Side-chain replacements in a minibinder against an AB hydrolase-1 domain-containing protein

The target, an AB hydrolase-1 domain-containing protein from Pseudomonadota, had this sequence: MDMIGKLGFGTVELMGFLLGGFVAQDIALKAPGRVRKLILTGTGPAGGAGIERVGAVSWPLILKGMLTLRDPKTYLFFTSTPNGRRAANDFLARLKERKLDRDKGPTPRAFLRQLAAIKAWGRQAPQDLGRIRIPVLVANGDNDIMVPTSNSRDLARRIPNADLVIYEDAGHGGIFQYHAEFVPKALAFLAA

The starting binder, a helical design of 63 residues, had this one: MKTVEENAKDFVRALNNPDSSDEEFMEAMFGFYVSFKEKYKDLSPEEQFEIFDELMEKFEKLQ

Predicted starting complex, target first:
């Protein structure tokens, strides 16, 4: 699930990663009275730089994973430094520790639809992010190749009430790599 | 019968064509994968990585 919200007699809090971040931004813009806090991770604004090129960046690394018998998320989510390689191994080990297979990743058809949706978002005209007046937490790694990190900085710059967290030597999977720091930060943000 | 280079060229062309069909893309990807493994399976992973990167870079420059 790309988004989590609490329902009640008022407003909801939304958190989105990548595609969920696109949807969360749309919701915040289309129903501003329904969202009281927003967390955007590994994502970017409509029309954001480099987002349209996600296929050109991703497919060579997917093929490289196939050729080397490694999970492509190794190359897509994490940097190639020793720290990044350790982070990738730790992340994939945690996925493996879950018993029954509940997150093998998307089918080829579903993955192709995800790429198409990301490309479409990158081709959209910019939205008026200044209309998002609620508190927003933006988080990413400093070297996200799937959704270039400049997009997180752009979100934080264009959204009036935004806090930005950029994790050092981290990619698209930065919040997973730094979960021990990210999770408490996100919880404190929501509680405030 | 296509060479690894011909398949790499086709793969890069598909990557850069926004209108590529799923079938066209998958065919190009599988062709590249099969020919690459056939030609380079006996090389070390490091050597395979270098060759893969060189082929991709070569044909991206030609697009």
């Amino acid at each position: 699930m790309d988004m989590i919200g609490k329902l009640g007699f008022g407003t909801v809090e939304l958190m989105g990663f990548l595609l969920g971040g696109f949807v969360a931004q749309d919701i915040a813009l289309k129903a501003p009275g329904r969202v009281r806090k927003l967390i955007l991770t590994g994502t970017g604004p409509a029309g954001g730089a480099g987002i349209e090129r996600v296929g050109a960046v991703s497919w060579p690394l997917i093929l490289k994973g196939m050729l080397t018998l490694r999970d492509p998320k190794t190359y897509l989510f994490f940097t190639s430094t020793p720290n990044g390689r350790r982070a990738a191994n730790d992340f994939l080990a945690r996925l493996k520790e879950r018993k029954l297979d509940r997150d093998k990743g998307p089918t080829p058809r579903a993955f192709l639809r995800q790429l198409a949706a990301i490309k479409a978002w990158g081709r959209q005209a910019p939205q008026d992010l200044g209309r998002i007046r609620i508190p927003v937490l933006v988080a990413n790694g400093d070297n996200d190749i799937m959704v270039p990190t400049s997009n997180s900085r752009d979100l934080a710059r264009r959204i009036p009430n935004a806090d930005l967290v950029i994790y050092e030597d981290a990619g698209h999977g930065g919040i997973f790599q730094y979960h021990a720091e990210f999770v408490p930060k996100a919880l404190a943000f929501l509680a405030a | 019968m296509k060479t690894v280079e011909e398949n790499a060229k086709d793969f890069v062309r598909a990557l850069n064509n926004p209108d590529s069909s799923d079938e066209e893309f998958m065919e190009a990807m599988f062709g590249f994968y099969v020919s690459f493994k056939e030609k380079y399976k006996d090389l070390s992973p490091e050597e395979q990585f270098e060759i893969f990167d060189e082929l991709m870079e070569k044909f991206e420059k030609l697009q």

The site was helical and largely hydrophobic, built around target Trp59, Pro60, Leu63, Met66 and Leu67. All three binder helices reached it, mostly through aromatic and methionine side chains. Each variant was made from, and compared with, the best design so far, called the reference. All structures and binding effects here came from computation rather than measurement.

When p.Phe52Trp was modeled, the complex was predicted to be destabilized. Phe52, in binder helix 3, had rested against target Leu63, Lys64 and Leu67. The larger indole may not have fitted there, but the variant could not be placed reliably, so its contacts remained unknown.

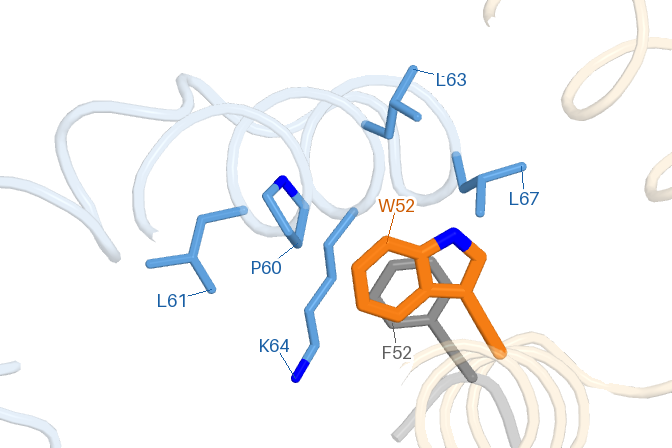
Binder p.Phe52Trp is shown with the old side chain gray, the new one orange, and target Pro60, Leu61, Leu63, Lys64 and Leu67 blue. Each close-up shows one of several predicted models, with close polar atoms joined by dashes; the description keeps to bonds found in a majority of the models.

The call for p.Asp53Glu was that predicted binding stayed about flat. Asp53 in binder helix 3 had formed a salt bridge with target Lys64, whereas the longer glutamate found no lasting partner. Packing also shifted elsewhere, but the result suggested that this ion pair was dispensable.

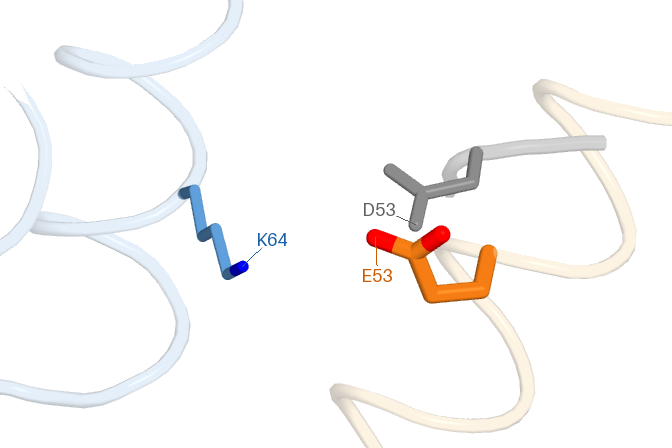
Binder p.Asp53Glu is shown beside target Lys64.

Following p.Phe25Arg, predicted binding was greatly enhanced, and this variant became the reference. Phe25 in binder helix 2 had lain against target Trp59. Arginine kept that contact and reached Ala56, although its charge came close to that of target Lys119, normally a repulsive pairing. Binder Asp22, Met29 and Phe30 gained contacts with target Trp59, Ile62 and Met66, respectively, while others, including the salt bridge to Lys64, were lost. The benefit may have come from this reseating of helix 2.

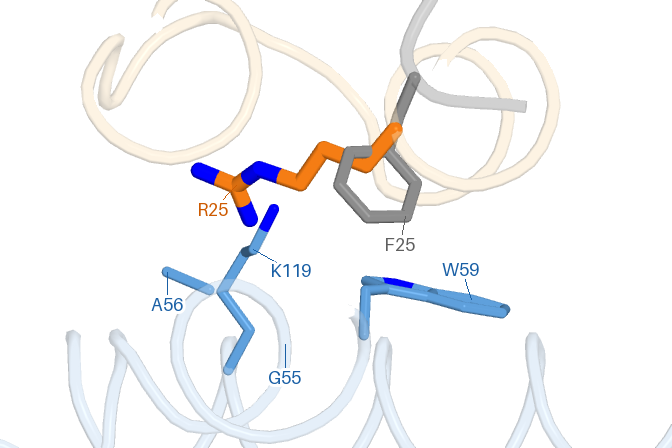
Binder p.Phe25Arg is shown with target Gly55, Ala56, Trp59 and Lys119, the old binder overlaid on the new pose.

The p.Asp22Glu variant was assessed next, and its predicted binding was stronger than that of the reference, so it was carried forward. Either acid, early in binder helix 2, hydrogen-bonded to target Trp59, touched Leu115 and formed a salt bridge with Lys119. Glutamate gave up packing against Trp59, but binder Leu15 now met that ring, and binder Ser20 gained a backbone hydrogen bond with target Lys119. The extra methylene perhaps let these neighbors settle better.

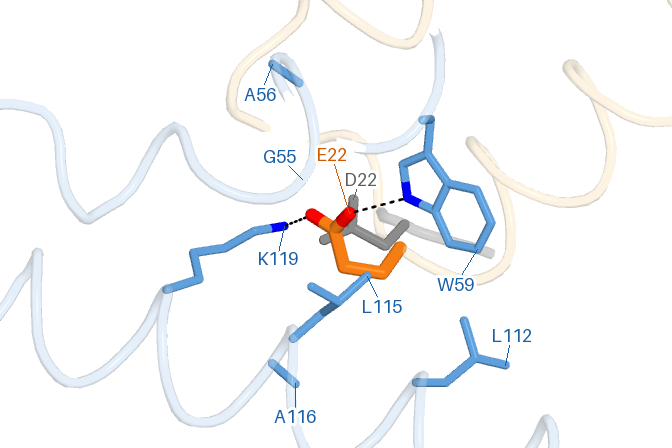
Binder p.Asp22Glu is shown among target residues including Trp59, Leu112, Leu115 and Lys119.

After p.Arg25Asn, the binder was expected to roughly match the reference in affinity. Asparagine still touched target Trp59 and removed the like charge near Lys119. Neither the length nor the charge of arginine therefore seemed essential, though a tie left Arg25 in place.

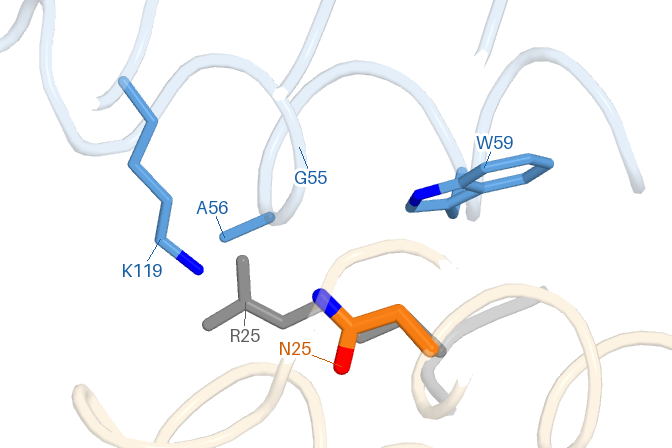
Binder p.Arg25Asn is shown with target Gly55, Ala56, Trp59 and Lys119.

When p.Met56Phe was modeled, the complex was essentially unaffected. Both side chains reached from binder helix 3 to target Pro60, and the rigid ring apparently offered nothing beyond what flexible methionine supplied.

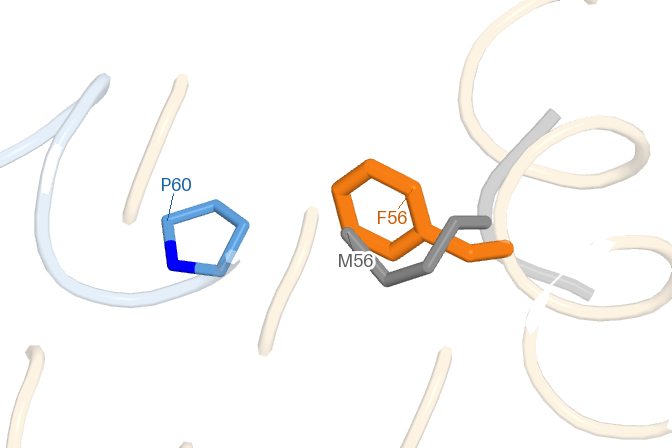
Binder p.Met56Phe is shown beside target Pro60.

For p.Phe49Ala, the prediction was that binding went up, and the replacement was kept. Phe49 in binder helix 3 had leaned on target Lys64, while alanine only grazed Lys64 and Thr68. However, binder Lys37, Pro45 and Phe52 gained contacts with target Leu67, Thr68 and Pro60, respectively. Removing a bulky ring plausibly allowed the surrounding surfaces to close together.

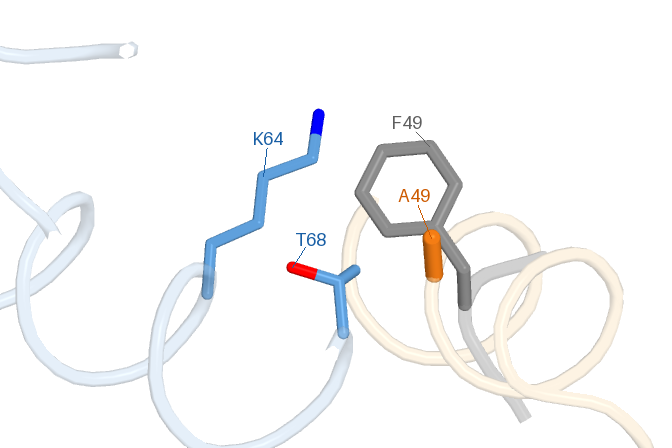
Binder p.Phe49Ala is shown with target Lys64 and Thr68.

Following p.Arg25Ile, computed binding was sharply reduced. Isoleucine still met target Trp59, but binder Pro18 and Ser20 lost their backbone hydrogen bonds with target Arg123 and Lys119, and binder Glu23 left target Leu112. Since arginine and asparagine had both fared better than phenylalanine or isoleucine, the position seemed to prefer a polar residue, perhaps to keep the nearby loop seated.

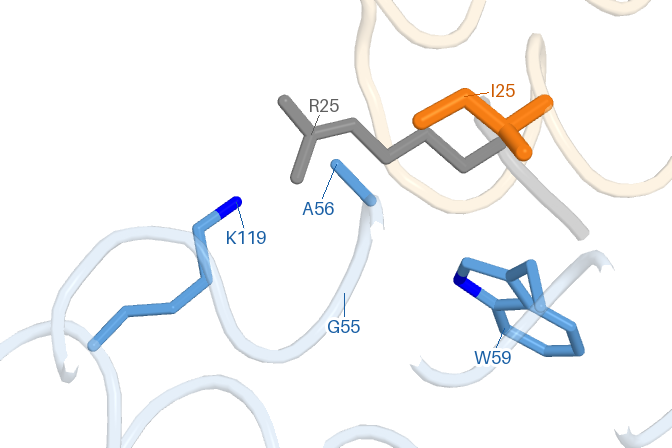
Binder p.Arg25Ile is shown with target Gly55, Ala56, Trp59 and Lys119.

The p.Glu60Arg variant had predicted binding on par with the reference. Glu60, late in binder helix 3, had made no persistent contact, and arginine merely brushed target Pro60. The position was probably too peripheral for a charge reversal to matter.

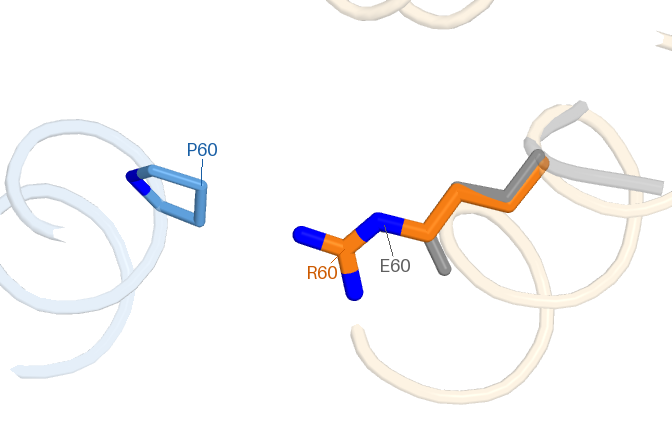
Binder p.Glu60Arg is shown beside target Pro60.

After p.Tyr33Val, the binder showed a large loss in predicted affinity. Tyr33 in binder helix 2 had spanned target Leu63, Met66 and Leu67, but valine fell short of Leu67. Thinner coverage of this hydrophobic patch was a likely cause, possibly compounded by the low helix propensity of a beta-branched residue.

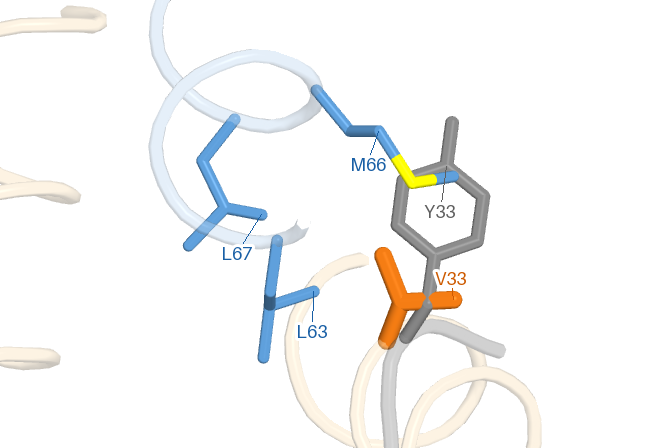
Binder p.Tyr33Val is shown with target Leu63, Met66 and Leu67.

When p.Ser20Arg was modeled, the stability of the complex hardly changed. This binder loop residue kept its backbone hydrogen bond with target Lys119. A bond made through the main chain can survive very different side chains, which probably explained the tolerance.

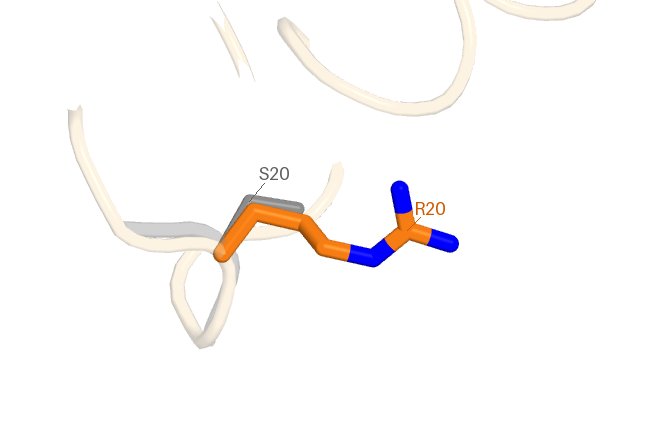
Binder p.Ser20Arg is shown with no target residue near enough to draw.

The call for p.Glu22Tyr was that predicted binding went far down. Tyrosine touched only target Leu112, giving up the hydrogen bond to Trp59, the contact with Leu115 and the salt bridge with Lys119. Binder Pro18 also lost its bond with target Arg123, and binder Leu15 drew away from Ala56 and Trp59. A bulky, neutral phenol apparently could not replace a carboxylate that linked an indole NH to a lysine amine.

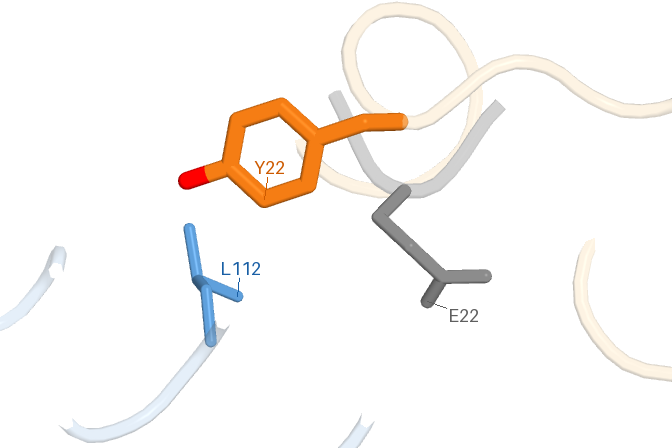
Binder p.Glu22Tyr is shown with target Leu112, the old binder overlaid on the new pose.

Following p.Phe52Lys, predicted binding was reduced. The binder's ring had been lodged among target Pro60, Leu63, Lys64 and Leu67. Lysine retained only Leu67, adding a hydrogen bond to its backbone. That bond seemed poor compensation for broad nonpolar contact.

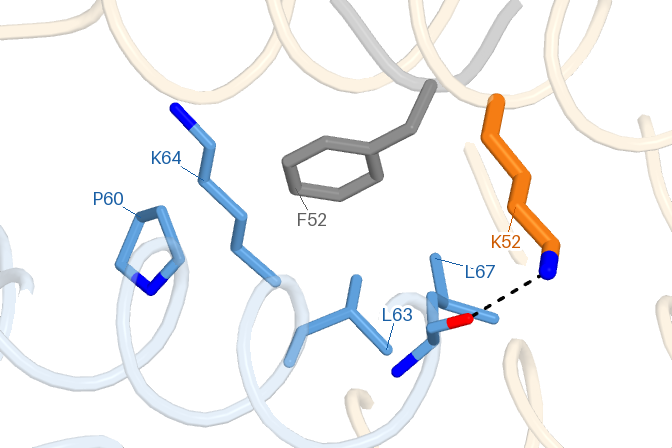
Binder p.Phe52Lys is shown with target Pro60, Leu63, Lys64 and Leu67.

For the p.Met29Tyr variant, computed binding was much weaker than that of the reference. Met29 in binder helix 2 had nestled among target Trp59, Ile62, Leu63 and Met66. Tyrosine kept all but Met66, which binder Phe30 also lost. A flexible thioether chain probably followed this surface better than a rigid ring with a polar tip.

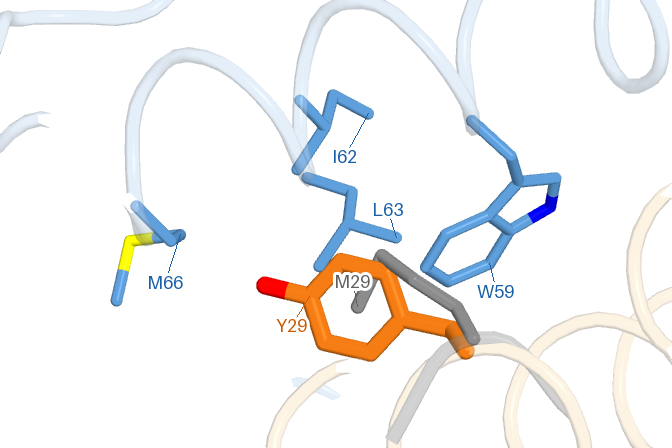
Binder p.Met29Tyr is shown with target Trp59, Ile62, Leu63 and Met66.

After p.Lys37Gln, predicted affinity was near parity with the reference. Lys37 in binder helix 2 had lain along target Leu67, which glutamine scarcely reached. Neither that contact nor the charge appeared to contribute much.

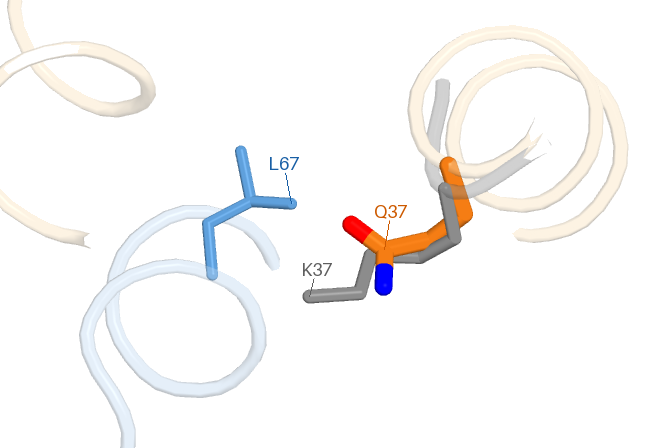
Binder p.Lys37Gln is shown beside target Leu67.

When p.Arg25Asn was modeled again, now with Ala49 in the binder, the complex was about as stable as the reference. Asparagine preserved the contact with target Trp59, and a new hydrogen bond from binder Asn16 to target Arg53 brought no evident gain. Arg25 was retained.

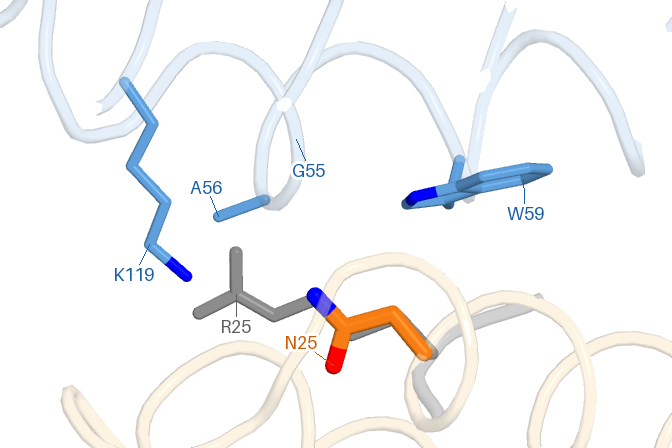
Binder p.Arg25Asn is shown with target Gly55, Ala56, Trp59 and Lys119.

The best design overall carried p.Asp22Glu + p.Phe25Arg + p.Phe49Ala. It was predicted to bind far better than the starting binder, and its interface was modeled with confidence. Its sequence was: MKTVEENAKDFVRALNNPDSSEEERMEAMFGFYVSFKEKYKDLSPEEQAEIFDELMEKFEKLQ

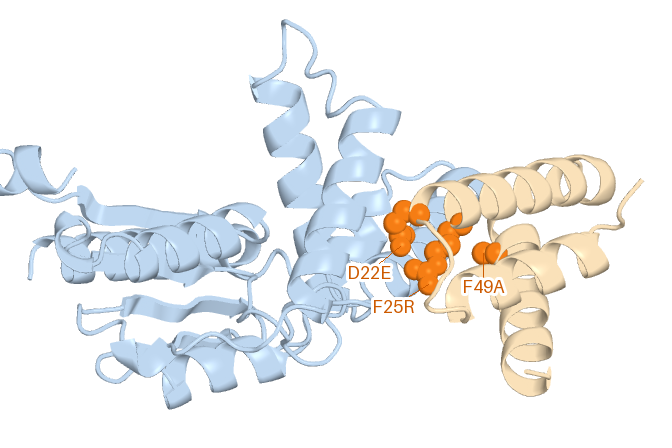
The whole final complex is shown with the target pale blue, the binder pale orange, and side chains that differ from the start as orange spheres.

Taken together, the predictions favored a close hydrophobic fit over the target stretch from Trp59 to Leu67. On the binder, this meant flexible methionine at position 29, the reach of tyrosine at 33, and phenylalanine at 52. A small residue at 49 seemed to help its neighbors approach. Binder Phe11, Leu15, Met26, Phe30, Phe32 and Phe36 also covered this surface, but they were never replaced, so their importance went untested.

Beside that patch, the predictions favored polar chemistry: glutamate at binder position 22 to join target Trp59 and Lys119, arginine or asparagine at 25, and a loop placed for backbone hydrogen bonds with target Lys119 and Arg123. The replacements tried at binder positions 20, 37, 53, 56 and 60 made little difference. The choices to avoid, as computed, were tyrosine at 22 or 29, phenylalanine or isoleucine at 25, valine at 33, and lysine or, with less structural evidence, tryptophan at 52.